The binder, a nanobody, covered a largely helical surface of a bacterial YgjP-like metallopeptidase domain-containing protein. Aromatic and aliphatic side chains lay there among charged ones, with loops at the margins. All structures and binding outcomes described here came from computation, and none was measured.

Target sequence: MSNKEFKDRVLSWAKIINVNPKEIQIRKMKRKWASCSSNGRLSFNEELLCQSLEFIDYVIVHELLHLRYPTHNKMFKLMLDIYLKEAEKIK

Starting nanobody sequence: QVQLQESGGGLVQAGGSLRLSCAASGSNFRDNDYGWYRQAPGKQREFVAISYAYSGLYAGSVKGRFTISRDNAKNTVYLQMNSLEPEDTAVYYCNVEEGGELYWGQGTQVTVSA

Predicted starting complex, target first:
Amino acid sequence: MSNKEFKDRVLSWAKIINVNPKEIQIRKMKRKWASCSSNGRLSFNEELLCQSLEFIDYVIVHELLHLRYPTHNKMFKLMLDIYLKEAEKIK
Amino acid sequence: QVQLQESGGGLVQAGGSLRLSCAASGSNFRDNDYGWYRQAPGKQREFVAISYAYSGLYAGSVKGRFTISRDNAKNTVYLQMNSLEPEDTAVYYCNVEEGGELYWGQGTQVTVSA
Repeated sequence: MSNKEFKDRVLSWAKIINVNPKEIQIRKMKRKWASCSSNGRLSFNEELLCQSLEFIDYVIVHELLHLRYPTHNKMFKLMLDIYLKEAEKIK
Repeated sequence: QVQLQESGGGLVQAGGSLRLSCAASGSNFRDNDYGWYRQAPGKQREFVAISYAYSGLYAGSVKGRFTISRDNAKNTVYLQMNSLEPEDTAVYYCNVEEGGELYWGQGTQVTVSA
């Protein structure tokens, strides 16, 4: 997956979830698949682009949900499950 | 602080089964997503399965053959691997994200002979 394709996919998920990331970066990361700054900047590990679409979507949805739910509370877990199950149906 | 210990790897014939275990310590086990990844020689580490929220997610290549599960009382994550193929040969790692960082186990070797 190219950088452009990946960023377009993040933006597509952001519209579905109804959140607005301030910035989307793809960079080398040693100990993380992704991170979210307090300002709403998302960073993604470049190694993620080589993974399966299922995992790519998991990481994207997981990070976007942190813009709305800062912790892994019950609502975060419920919404993560709902969105990823909808992605499975589209396949 | 977070420690992960894989076990259950070994040599198995094609079509056989193995169950991998990952014992976790130093983590809030119930609140974290735990995953399995694998790395074959000369390849990048690839996603296999993740236990998240109320569900399991699988790479397409293992879906229907592998099942991730966990035992919260034992702080242990399992990967049941059925219908193993030579292409499943790799070192298998479990991981968890804690405090914004990924923690990895040391890995367990799985070898599937034709």

Residues are numbered sequentially along each chain, not by an antibody scheme. In the starting design, the binder's CDR2 lay against target Y58, K77, L80, D81 and L84, while CDR1 reached Y58 and K77. CDR3 met the target loop around R31 and W33, and framework residues touched target W33, Q51 and F55. Each mutant was made from, and compared with, the best design up to that point, called the baseline.

## Mutant 1: A53E and Y58P

Both changes fell in CDR2, where A53 had rested against target K77 and the binder's Y58 had only grazed target E54. The pair was predicted to be severely damaging and was discarded.

No reliable binding pose emerged, so there were no new contacts to examine. Proline restricts the backbone and removes its amide hydrogen, which may have disturbed the fold near CDR2, but the glutamate could also have contributed.

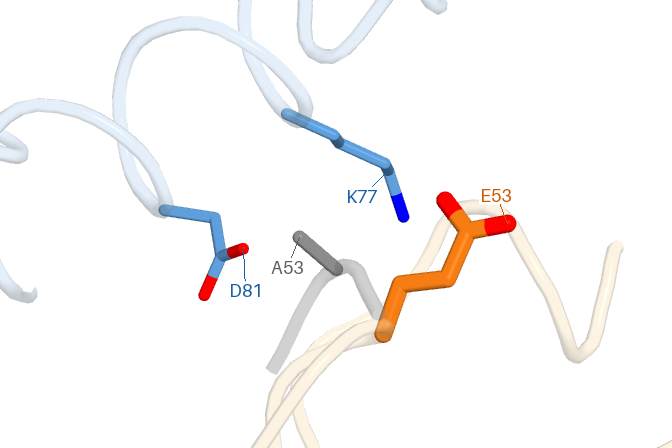
The A53E change beside target K77 and D81, with the old side chain in gray, the new one in orange and target residues in blue. Only one of the repeated predictions is pictured each time, with dashes for its possible hydrogen bonds; the text follows the consensus of the predictions, so the two can differ.

## Mutant 2: N32E and E97Y

N32 in CDR1 had made no lasting contact, and E97 in CDR3 had just brushed target H62. Replacing them was predicted to be highly advantageous, and this mutant became the baseline.

Y97 packed against target W33, Y58, V59 and H62 and formed a hydrogen bond with E63. E32 merely skimmed target H72, and binder D33 gained packing against target Y58. Tyrosine suits such a pocket because its ring can cover nonpolar surface while its hydroxyl meets a polar partner. The contacts suggested that Y97 was the main contributor, although it was not tested alone.

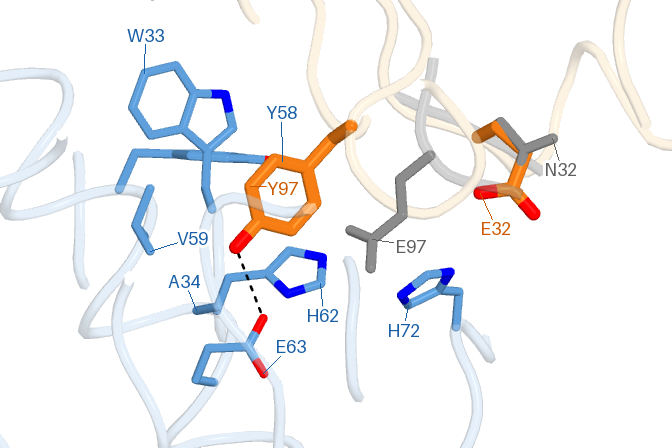
The E97Y and N32E changes with target W33, A34, Y58, V59, H62, E63 and H72.

## Mutant 3: A53G, A59R and E101Q

In CDR2, A53 had leaned on target K77 and A59 had lightly touched target S52 and E54. E101 in CDR3 had made only glancing contact with target R31. The three changes were predicted to be tolerated, with no real gain, so the baseline stood.

G53 lost the contact with K77, while R59 and Q101 stayed as marginal as their predecessors. These positions probably contributed little here, since an added positive charge and a deleted negative one made no net difference.

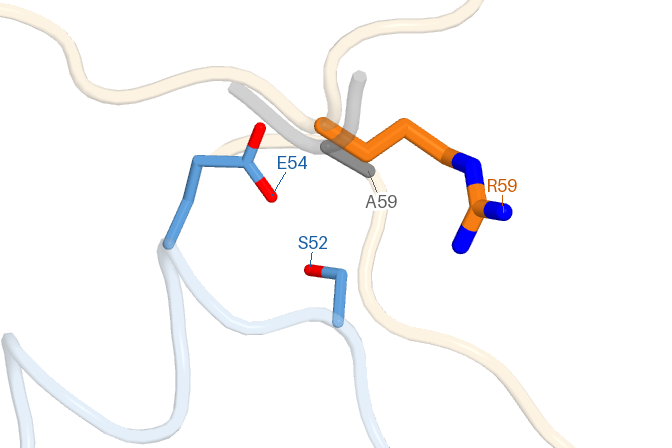
The A59R change near target S52 and E54.

## Mutant 4: Y52F, Y58E and L102T

Binder Y52 in CDR2 had packed against target Y58, L80, D81 and L84, and binder Y58 had grazed target E54. L102 in CDR3 had lain along the target loop from K30 to W33. The prediction for this combination was severely damaging, and it was dropped.

Again no dependable pose was obtained. The loss of a hydroxyl at 52, an acid placed near target E54 and reduced hydrophobic bulk at 102 were all plausible causes. Both mutants that replaced binder Y58 lacked a pose, hinting at a structural role for it.

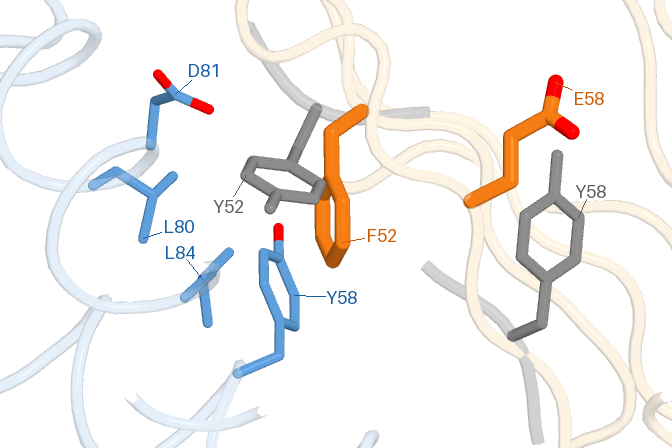
The Y52F and Y58E changes in the binder, with target Y58, L80, D81 and L84.

## Mutant 5: R30Y, Y97I and E98L

R30 in CDR1 had barely reached target K77. In CDR3, Y97 had filled its pocket, and E98 had hydrogen-bonded to target H66 and H72 despite lying near the like charge of E63. These changes were predicted to be damaging and were not kept.

Y30 remained peripheral. I97 touched only target Y58, while L98 took up packing against Y58, V59 and H62. Binder I50 and Y103 gained contacts, but framework R45 and F47 lost their polar links to target E47 and Q51. Aliphatic side chains could apparently cover part of the pocket without replacing the hydrogen bonds of the original pair.

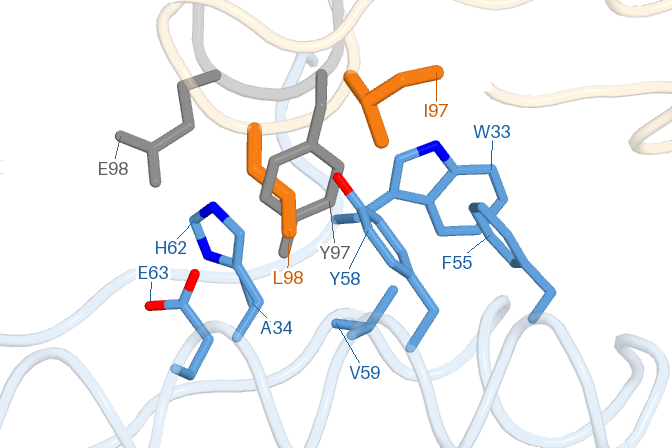
The Y97I and E98L changes with target W33, A34, F55, Y58, V59, H62 and E63.

## Mutant 6: I50Y and E98T

I50 in CDR2 had packed against target Y58, and E98 had engaged target H66 and H72. Substituting both was predicted to be strongly damaging, leaving the baseline in place.

Y50 contacted target F55 as well as Y58, but T98 found no stable partner, and the framework links to target E47 and Q51 again disappeared. Threonine was probably too short to reach the histidines, and the larger ring at 50 may have shifted the binder.

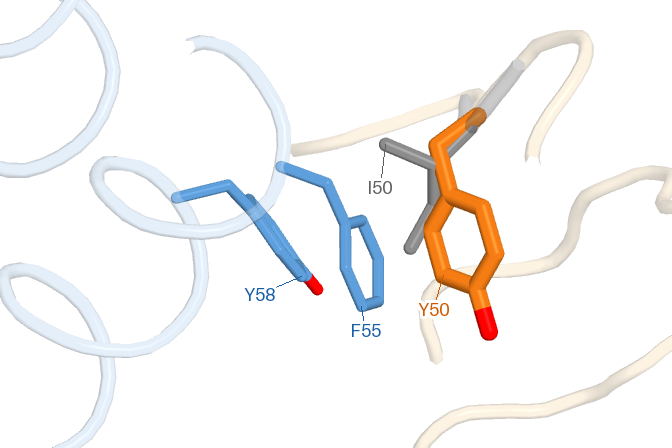
The I50Y change against target F55 and Y58.

## Mutant 7: D31Y and D33E

In CDR1, D31 had formed a salt bridge with target K77, while D33 had both packed against and hydrogen-bonded to target Y58. A strongly damaging effect was predicted, and neither change was retained.

Y31 made no consistent contact. E33 hydrogen-bonded to target Y58 and H62, and binder E101 gained a salt bridge with target K32, but binder R45, S55 and L57 each lost an interaction. Removing the charge opposite K77 may have been costly, or the longer acid at 33 may have displaced the surrounding interface.

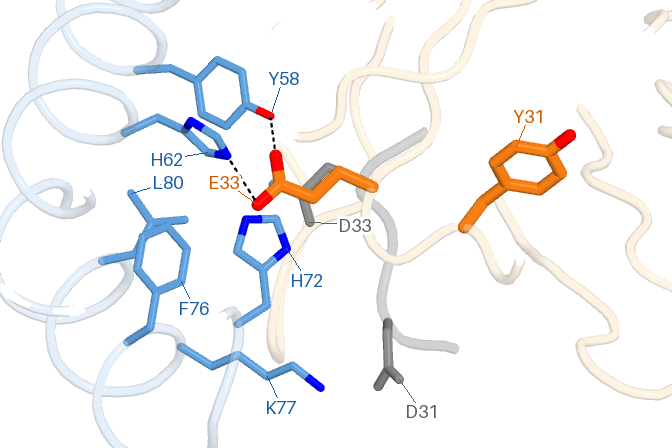
The D33E and D31Y changes with target Y58, H62, H72, F76, K77 and L80.

## Mutant 8: A53P, G56S and Y103G

Of these residues, only A53 had steadily touched the target, at K77. G56 in CDR2 and Y103 in CDR3 had no regular partners. The set was predicted to be advantageous, and all three changes entered the baseline.

P53 kept the packing against K77, and S56 and G103 remained out of contact. Binder Y54 gained packing against target L78 and D81, and E101 formed a salt bridge with target R31, whereas S55 lost its hydrogen bonds and L57 its contact with target E54. Proline may have stiffened CDR2 in a favorable shape, although its effect was not isolated.

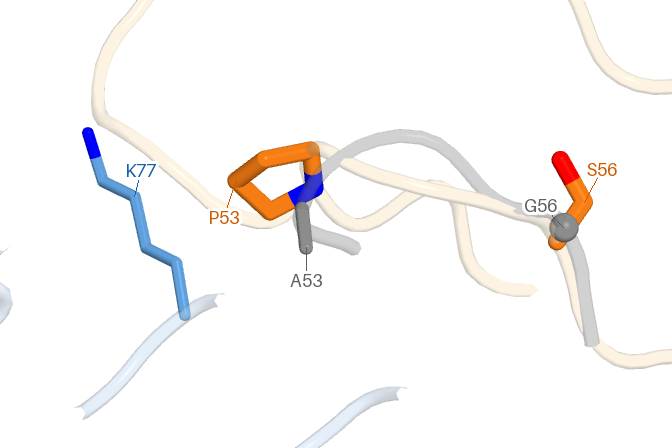
The A53P and G56S changes, shown with target K77.

## Mutant 9: Y52R and Y97F

Binder Y52 had packed against target Y58, L80, D81 and L84, by now also hydrogen-bonding to D81. Y97 had occupied its pocket, bonded to target E63. Exchanging these tyrosines was predicted to be damaging, so both were preserved.

R52 kept the same packing partners and formed a salt bridge with D81. F97 packed against target F55, Y58, V59 and H62, but lost W33 and the bond to E63. Binder D31 also traded its salt bridge with target K77 for a backbone hydrogen bond. The hydroxyl at 97 may therefore have mattered, though arginine could equally have unsettled the neighboring loops.

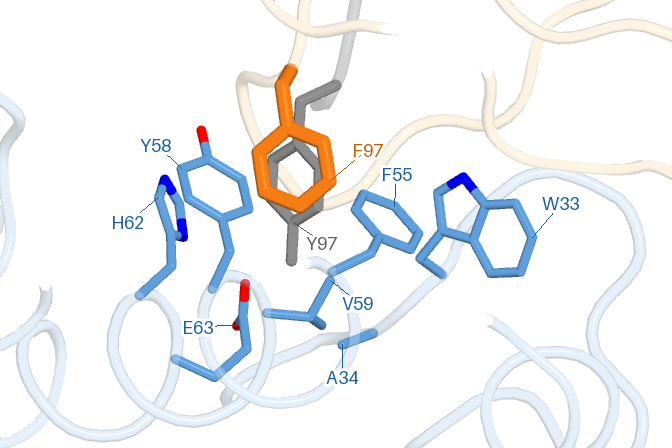
The Y97F change with target W33, A34, F55, Y58, V59, H62 and E63.

## Mutant 10: D31E and S55E

D31 had paired with target K77, and S55 in CDR2 had lain at the fringe of target D81 and K85. The two glutamates were predicted to be tolerated, and the baseline was unchanged.

E31 only brushed target H72 and K77, and E55 stayed at the edge of D81. Among other losses, binder Y52 gave up its hydrogen bond to D81. Neither that bond nor the K77 salt bridge thus appeared indispensable, which made D33E the likelier source of damage in mutant 7.

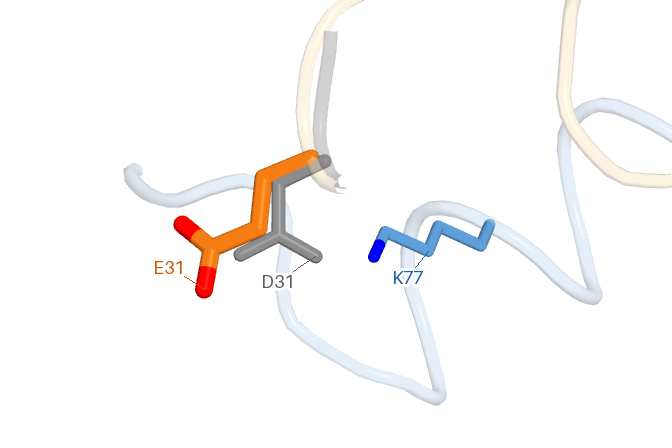
The D31E change beside target K77.

## Mutant 11: Y34V and L57I

Y34 in CDR1 had no steady contact with the target, and L57 in CDR2 had packed against target Y58. This mutant was predicted to be advantageous and replaced the baseline.

V34 likewise stayed off the interface, while I57 packed against target E54 and L84 instead of Y58. The branched isoleucine may have fitted better between these helical residues, or valine may have helped indirectly within the binder. The contacts did not settle the question.

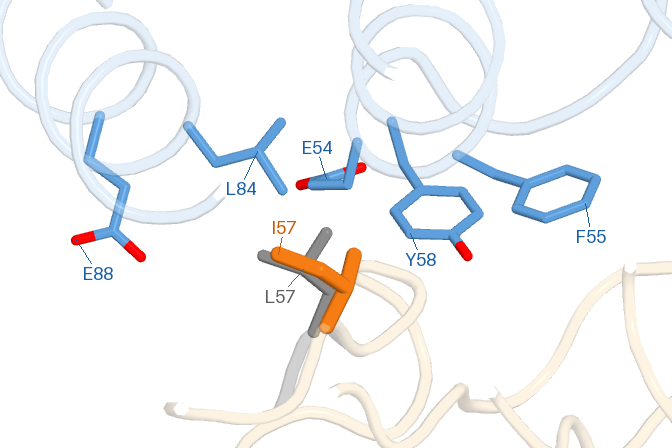
The L57I change with target E54, F55, Y58, L84 and E88.

## Mutant 12: D33I and Y54Q

D33 had held target Y58 by packing and a hydrogen bond, and Y54 in CDR2 had covered target K77, L78 and D81. Their replacement was predicted to be severely damaging and was rejected.

I33 scarcely touched target Y58 and H62, Q54 retained only D81, and binder Y52 lost target L80. Isoleucine cannot accept the hydrogen bond, and glutamine lacks the broad face of a ring, so both changes plausibly weakened the modelled interface.

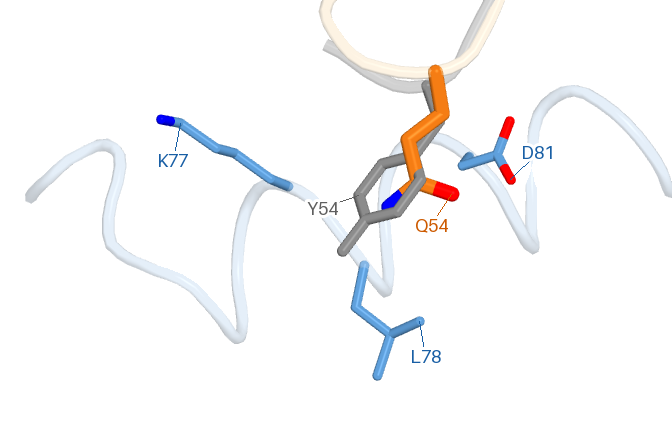
The Y54Q change with target K77, L78 and D81.

## Mutant 13: S55I and E98F

S55 had been in slight contact with target D81, whereas E98 had hydrogen-bonded to target H62, H66 and H72. The outcome was predicted to be strongly damaging, and the baseline remained.

I55 packed against target K85, and F98 kept only packing against H72. Binder Y52 lost its bond to target D81, and P53 its contact with K77. As with leucine and threonine, the replacement at 98 made no hydrogen bonds to the histidines, suggesting that they needed a long polar partner.

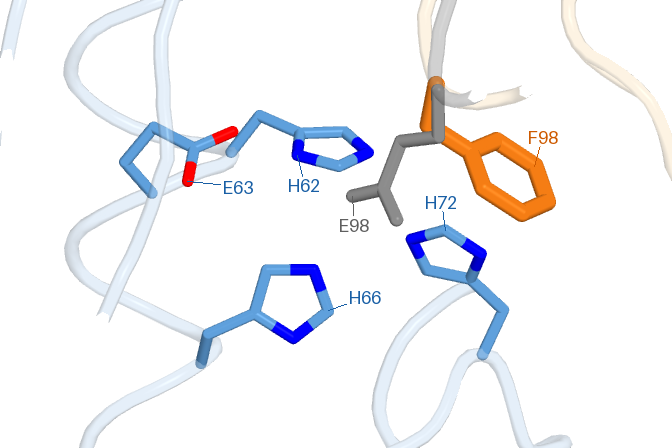
The E98F change with target H62, E63, H66 and H72.

## Mutant 14: I57F and Y97E

I57 had packed against target E54 and L84, and Y97 against target W33, Y58, V59 and H62, with its bond to E63. This pair, which restored the starting residue at 97, was predicted to be severely damaging and was not adopted.

F57 contacted target E54, F55 and Y58, but E97 engaged nothing consistently, and binder R45 lost its salt bridge with target E47. An acid was probably ill suited to a partly nonpolar pocket bordered by E63, in agreement with mutant 2.

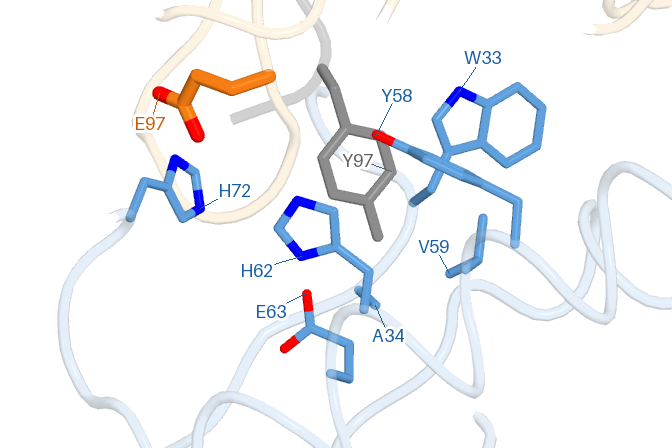
The Y97E change with target W33, A34, Y58, V59, H62, E63 and H72.

## Mutant 15: D33A and S55Y

D33 had been hydrogen-bonded to target Y58, and S55 had just reached target D81. Together the changes were predicted to be strongly damaging, and they were set aside.

A33 hardly touched Y58. Y55 packed against target D81 and L84, but binder Y52, P53 and I57 each lost an interaction. Alanine removed a likely anchor, and the new ring may have competed with its CDR2 neighbors for the same surface.

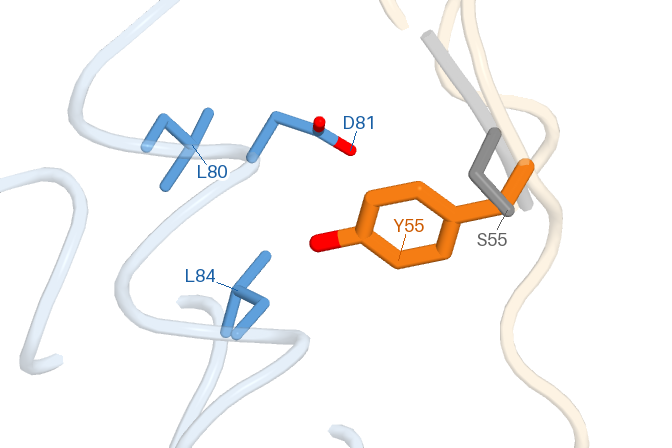
The S55Y change with target L80, D81 and L84.

## Mutant 16: I50G and E101K

I50 had packed against target Y58, and E101 had only skirted target R31. These changes were predicted to be severely damaging and were not carried forward.

G50 lost contact, while K101 stayed marginal. Binder Y52 lost its hold on target L80 and D81, although S55 regained a hydrogen bond to D81. Removing the isoleucine probably left a cavity and deprived Y52 of support. Repulsion between K101 and the basic target loop may have added to the cost.

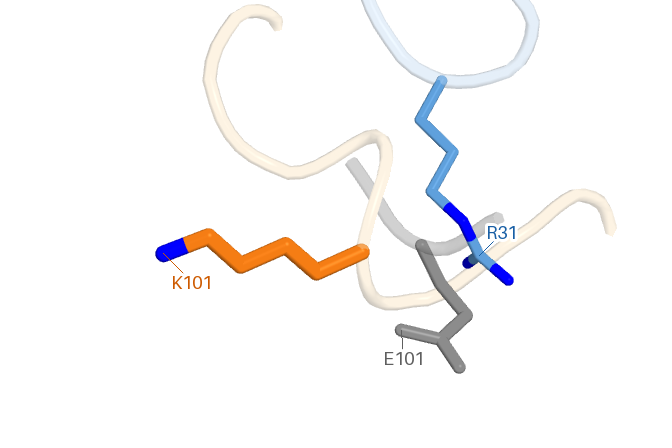
The E101K change near target R31.

## What the predictions favor

The best design was mutant 11, which carried N32E, Y34V, A53P, G56S, L57I, E97Y and Y103G. It had a confidently modelled interface and was predicted to be highly advantageous relative to the start.

Final nanobody sequence: QVQLQESGGGLVQAGGSLRLSCAASGSNFRDEDVGWYRQAPGKQREFVAISYPYSSIYAGSVKGRFTISRDNAKNTVYLQMNSLEPEDTAVYYCNVYEGGELGWGQGTQVTVSA

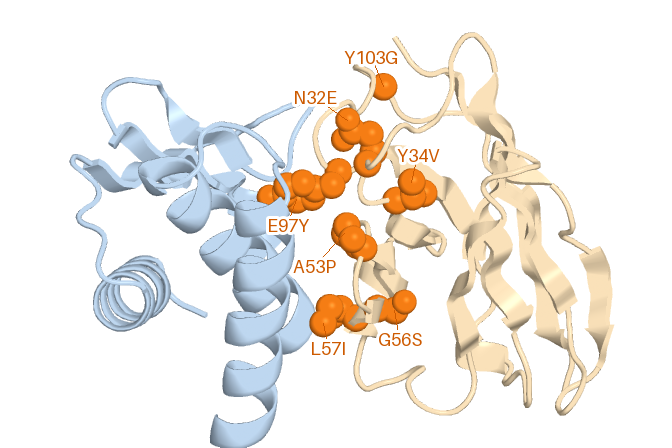
The final complex, with the target in pale blue, the binder in pale orange and the side chains that differ from the start as orange spheres.

Because changes were always made in groups, the preferences at single positions remain inferences. In CDR3, the predictions favored tyrosine at 97, filling the pocket of target W33, Y58, V59 and H62 and bonding to E63. Beside it they favored glutamate at 98, facing target H62, H66 and H72. Target Y58 was best met by a short acid at binder 33 and a medium-sized aliphatic residue at 50.

Along the target helix from K77 to L84, the favored CDR2 had tyrosines at 52 and 54, proline at 53 and isoleucine at 57. Binder Y37, R45 and F47 completed the interface at target W33, E47, Q51 and F55 but were never varied, while D31 met target K77 and L102 lay against K30 and R31. Binder positions 31, 53, 55, 59 and 101 each accepted some variation.

The predictions argued against replacing binder D33, I50, Y58, Y97 or E98, and against hydrophobic bulk at 55. Above all, they discouraged trading a well-placed hydrogen bond for extra nonpolar contact.